Substitutions in a nanobody against a bacterial GIY-YIG domain-containing protein

The surface this nanobody covers is part strand and part helix. It belongs to a bacterial GIY-YIG domain-containing protein, and it offers exposed backbone, several nonpolar side chains and a cluster of lysine and arginine residues. All structures and outcomes here are computed, and none has been measured in an experiment.

The target sequence is: MYYVYVLKNEEGELYIGQTSDLKARLKAHNEAKNRSTRGHRWEVVYYEAYKAKEDALDRERQLKKHGQAKRWLKQRIARSLQSST

The starting nanobody, the binder, is: QVQLAETGGGLVQPGGARTLSCAASESIDSFDAMGWYRQAPGKPRELVAEISVDGETIYGDSLKGRFTISRDNAANTVNLQMNNLAPEDTALYYCNAERFRDHILTDYWGQGTQVTVSS

Residues are numbered sequentially along each chain, without an antibody numbering scheme. At the start, the binder's CDR3 loop lies along a target strand, where its H103 and L105 form backbone hydrogen bonds with target I16 and L14. Binder E98 and D107 form salt bridges with target lysines, while S52 and I58 in CDR2 rest against target H66 and G67. Each trial alters the best design so far and is compared with it.

Do A33T in CDR1 and F100H in CDR3 make a better binder than the starting design? No, the predicted binder is poorer. Beforehand, A33 only grazes target H66, while F100 lies against target K64. The variant cannot be placed reliably on the target, so its contacts cannot show which substitution is responsible.

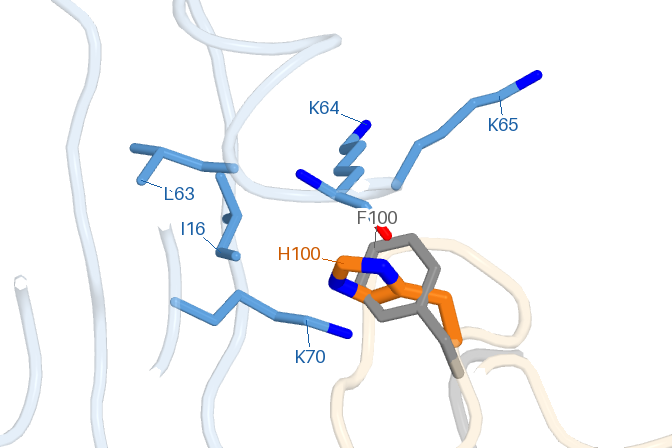
F100H is shown near target I16, K64 and K70, with the old side chain gray, the new one orange and target residues blue. Here and below, any dashes link polar atoms that lie close in one sampled model; the discussion ignores those that don't recur across predictions.

Is the interaction likely to be reinforced by T106I in CDR3? No, it is predicted to be undermined. T106 touches target E13 and hydrogen bonds to it. Isoleucine has no hydroxyl to offer that glutamate, which may explain the loss, although the variant has no dependable bound model.

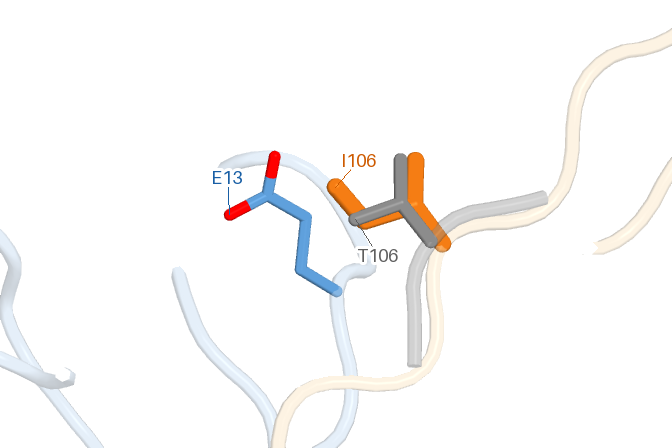
T106I is shown beside target E13.

Does pairing L105Y with T106I in CDR3 hurt binding? Yes, it hurts predicted binding. L105 normally nestles against target L14 and K70, and T106 bonds to target E13. The new arrangement is uncertain, and since T106I is unfavorable alone, the tyrosine's own effect is unclear.

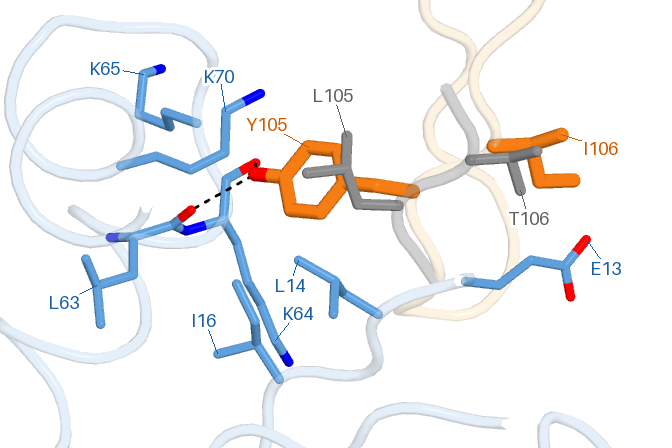
L105Y and T106I are shown with target E13, L14, I16 and K70.

Will the target be bound less tightly after S52F in CDR2 and D107G in CDR3? No, it is predicted to be bound far more tightly. Where serine touches target H66, phenylalanine spreads across G67, Q68 and R71 on the target helix. Glycine leaves a helix surface open, so a flat ring plausibly fits well over target G67.

Binder G107 gives up the salt bridge to target K74, and binder E98 loses its bridge to target K70. Meanwhile, binder E56, F100 and I104 gain contacts with target Q68, K70 and S36, respectively. This trial cannot divide the credit, and both substitutions are carried forward.

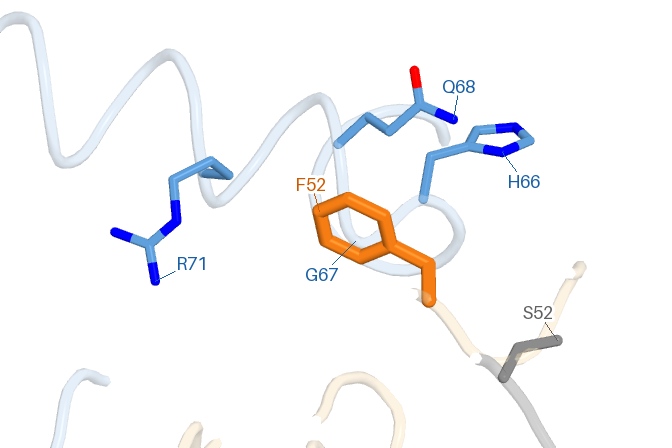
S52F is shown with target H66, G67, Q68 and R71.

Is a version with F52S and L105Y better than the best design so far? No, it is a far poorer binder in the prediction. It removes the ring from target G67, Q68 and R71 and enlarges the side chain that sits by target L14 and K70. Either could matter, and no trustworthy bound structure emerges to separate them.

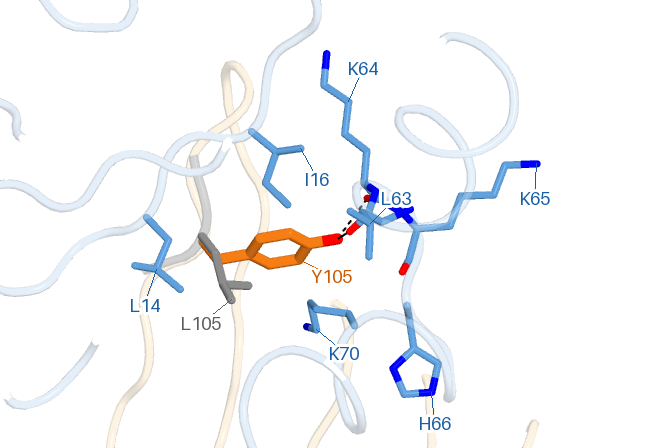
L105Y is shown near target L14, I16, K64 and K70.

Are F52S and F100M likely to reinforce the interaction? No, they are expected to undermine it. S52 makes no lasting contact, and binder E56 leaves target Q68. Methionine keeps phenylalanine's contacts with target I16 and K64 but misses K70. Reduced packing on the helices is a plausible cause.

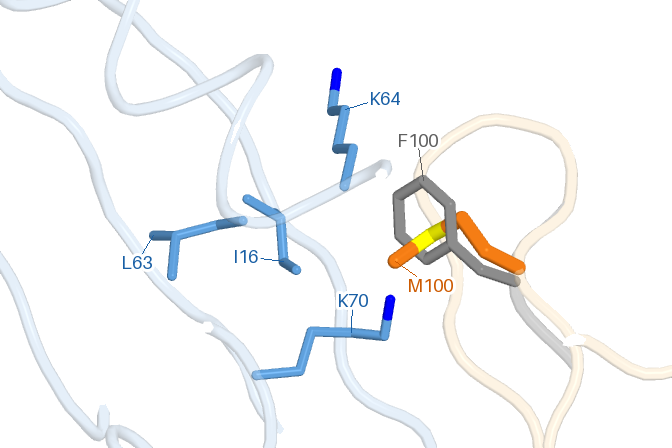
F100M is shown with target I16, L63, K64 and K70.

Does I58W in CDR2 hurt binding? No, it helps predicted binding greatly. Isoleucine at this stage touches target W72, whereas tryptophan reaches both R71 and W72. Its broad ring probably suits the arginine's long side chain and flat, charged tip. Framework residue L47 also settles against target R71, although binder E98 loses a salt bridge to that arginine and binder F100 loses contact with target K70. I58W is kept.

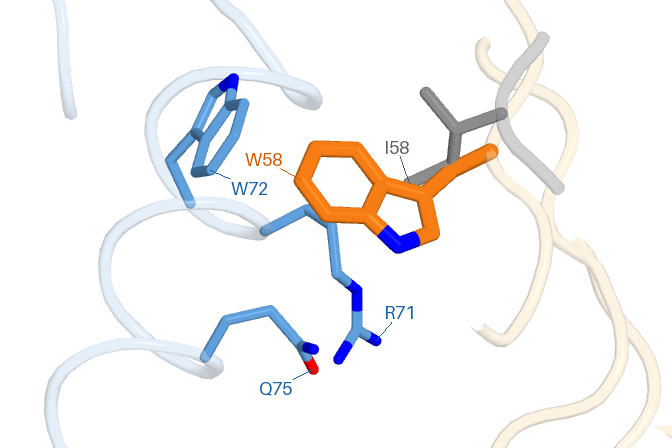
I58W is shown with target R71, W72 and Q75.

Will the target be held less tightly after W58F and F100M? No, the modelled hold is about equally tight. F58 retains target R71 and exchanges target W72 for Q75, while M100 touches target I16 and K64 just as F100 does. A smaller ring and a flexible nonpolar chain thus seem acceptable together. The best design so far stays unchanged.

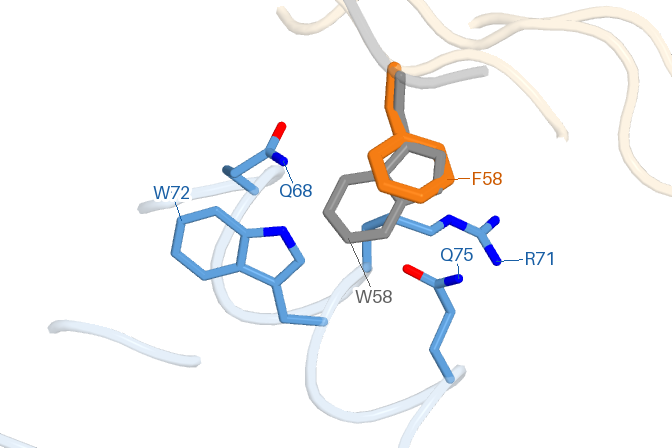
W58F is shown with target Q68, R71, W72 and Q75.

Do F31L in CDR1 and E56T in CDR2 give a better binder? Yes, the predicted binder is better. Neither residue at position 31 contacts the target consistently. T56 stays against target Q68 but lacks the hydrogen bond that E56 makes there, and binder F100 regains target K70. These contacts do not clearly explain the gain. Both substitutions are carried forward.

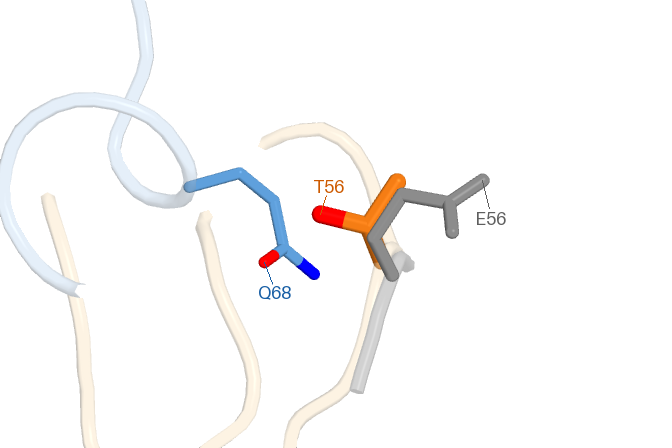
E56T is shown beside target Q68.

Is the interaction likely to be strengthened by F52L together with H103T in CDR3? No, it is predicted to be greatly weakened. Leucine covers target G67 and Q68 but no longer reaches R71. T103 keeps a backbone bond to target I16 and still touches target Y15 and K64, yet loses histidine's additional hydrogen bonds to I16 and K64. Binder L47, T57 and I104 also lose contacts. Both smaller side chains may contribute.

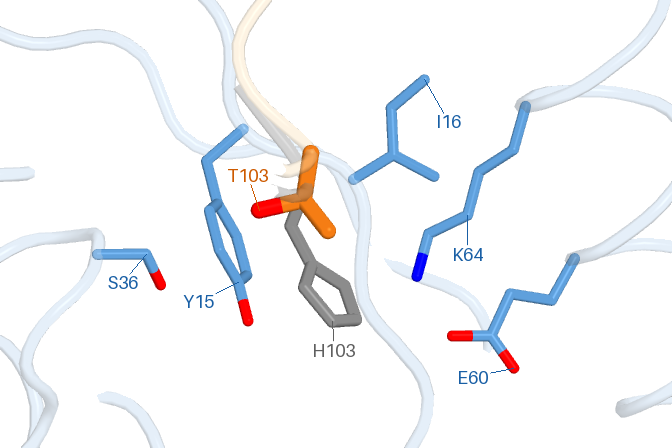
H103T is shown with target Y15, I16, S36, E60 and K64.

Do F100D and I104L in CDR3 hurt binding? Yes, they hurt computed binding severely. Aspartate forms a salt bridge with target K70 in place of the ring's packing against target I16, K64 and K70. I104 touches target E13, Y15, S36 and W42, of which leucine retains only W42. The new charge pair apparently cannot make up for the packing lost at the two positions.

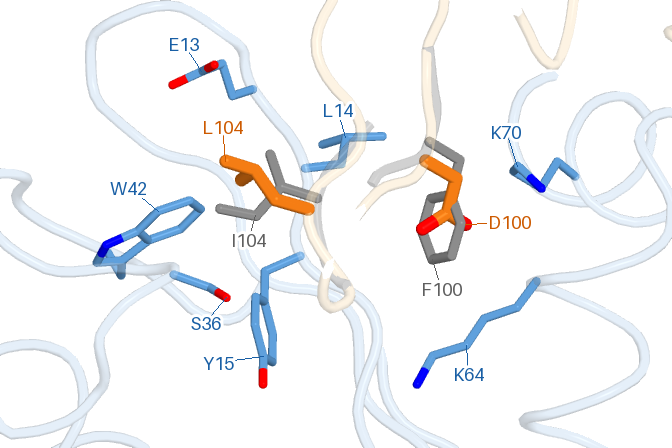
I104L and F100D are shown with target E13, Y15, S36, W42, K64 and K70.

Will the target be bound less tightly after F52W and F100D? Yes, far less tightly, according to the prediction. W52 touches target G67 and K70, giving up Q68 and R71, while D100 only brushes target K64 and K70. Binder T56 and T57 lose their hold on target Q68, and binder H103 loses its backbone pairing with target I16. A new backbone hydrogen bond from binder D102 to target S36 seems too little to offset disruption in both loops.

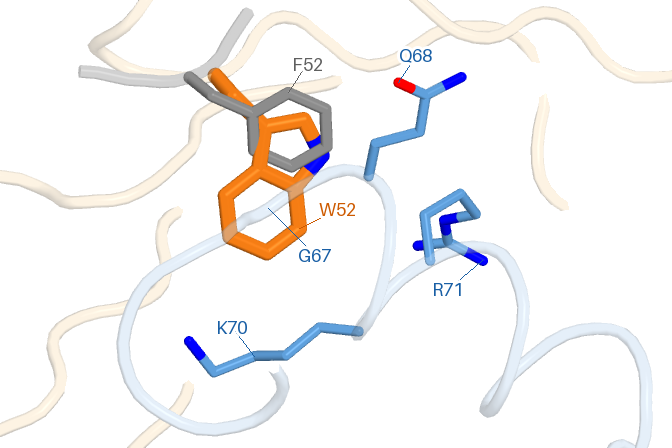
F52W is shown with target G67, Q68, K70 and R71.

Is the L105A version better than the best design so far? No, it is predicted to be a poorer binder. Alanine preserves the backbone bond to target L14 but loses leucine's packing against target L14 and K70, and binder F100 also slips off that lysine. This suggests that the side chain adds something beyond strand pairing.

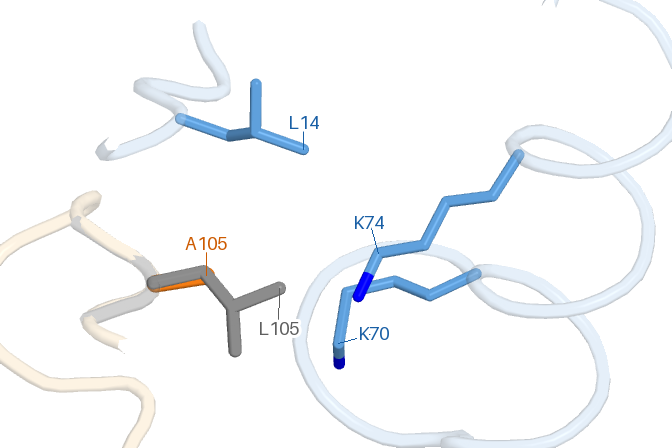
L105A is shown with target L14, K70 and K74.

Is F52S alone likely to reinforce the interaction? No, it is expected to undermine it badly. Serine scarcely reaches target G67, where phenylalanine covers G67, Q68 and R71. Binder T56 and T57 also lose their contacts with target Q68. This trial isolates the value of F52, which appears both to cover the helix and to steady its CDR2 neighbors.

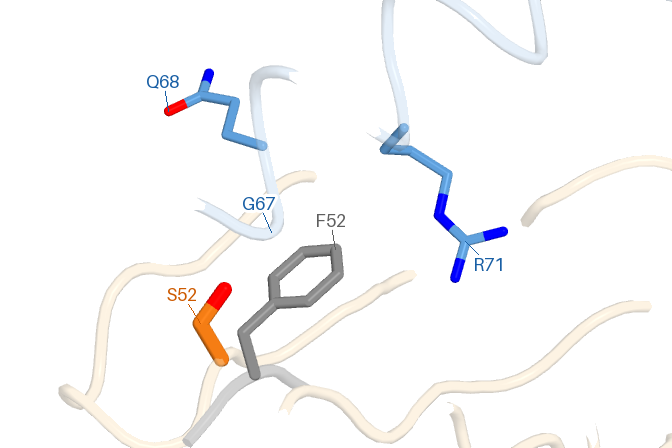
F52S is shown with target G67, Q68 and R71.

Do W58E in CDR2 and D102N in CDR3 hurt binding? Yes, predicted binding suffers greatly. W58 by now lies against target R71 and Q75, and glutamate merely skims this patch despite the arginine's opposite charge. Binder L47 and T57 lose contacts too. Position 102 hardly meets the target before or after, so the missing ring is the likelier cause, though it is not tested separately.

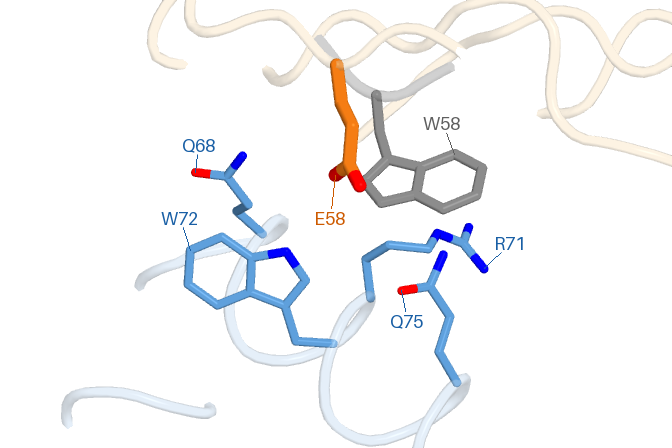
W58E is shown with target Q68, R71, W72 and Q75.

Will the target be held less tightly after F52S and W58I? Yes, the modelled hold is far looser. With both starting residues restored, I58 touches target Q68 and R71, but S52 finds no stable partner. Binder T56 and T57 let go of target Q68, and binder F100 leaves target K70. The smaller side chains seem unable to replace the two rings.

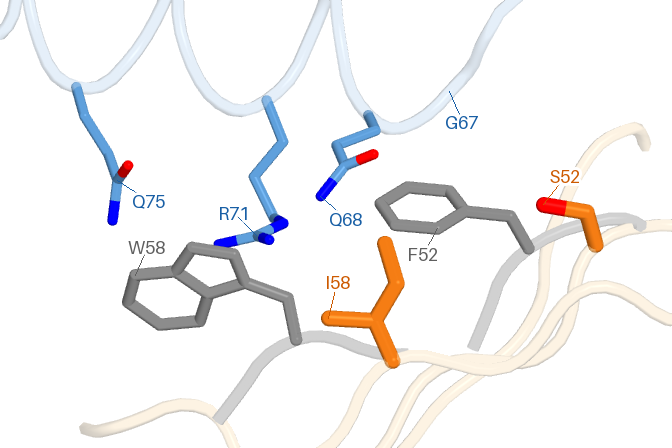
W58I and F52S are shown with target G67, Q68, R71 and Q75.

Do F100Y and L105F make a better binder? No, the prediction is a poorer one. F105 keeps the backbone bond to target L14 but takes over target I16, K64 and K70, the patch F100 otherwise occupies, leaving Y100 just grazing K64. Binder H103 loses its hydrogen bonds to target I16 and K64. The larger residues may crowd the loop, at a cost that outweighs new contacts with target S36 and a salt bridge from binder E98 to target K70.

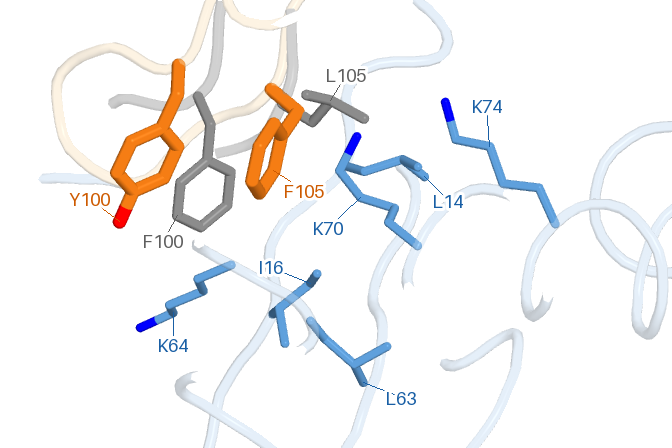
L105F and F100Y are shown with target L14, I16, K64 and K70.

The best design overall carries F31L, S52F, E56T, I58W and D107G. It is predicted to bind far better than the start, and its interface is modelled with confidence.

Its sequence is: QVQLAETGGGLVQPGGARTLSCAASESIDSLDAMGWYRQAPGKPRELVAEIFVDGTTWYGDSLKGRFTISRDNAANTVNLQMNNLAPEDTALYYCNAERFRDHILTGYWGQGTQVTVSS

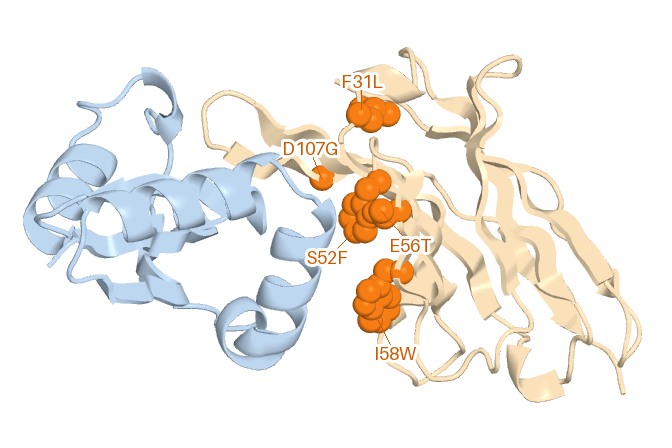
The final complex is shown with the target pale blue, the binder pale orange and the side chains that differ from the start as orange spheres.

Against this target, the predictions favor aromatic CDR2 side chains on the helix: phenylalanine at binder position 52 over target G67, Q68 and R71, and tryptophan at 58 against target R71 and Q75. Phenylalanine at 58 does about as well when paired with methionine at 100. Around these rings, binder T56 and T57 hold target Q68, binder Y37, L47 and E50 engage target R71, and binder E98 pairs with target K74.

In CDR3, the predictions favor backbone pairing with the target strand, supported by a sizeable nonpolar side chain at 100, histidine at 103, isoleucine at 104, leucine at 105 and a hydrogen-bonding threonine at 106. They disfavor serine at 52, alanine at 105 and isoleucine at 106 individually. On the less direct evidence of paired substitutions, they also disfavor leucine or tryptophan at 52, aromatic rings at 105, and acidic residues at 58 or 100, even with positive target residues close by.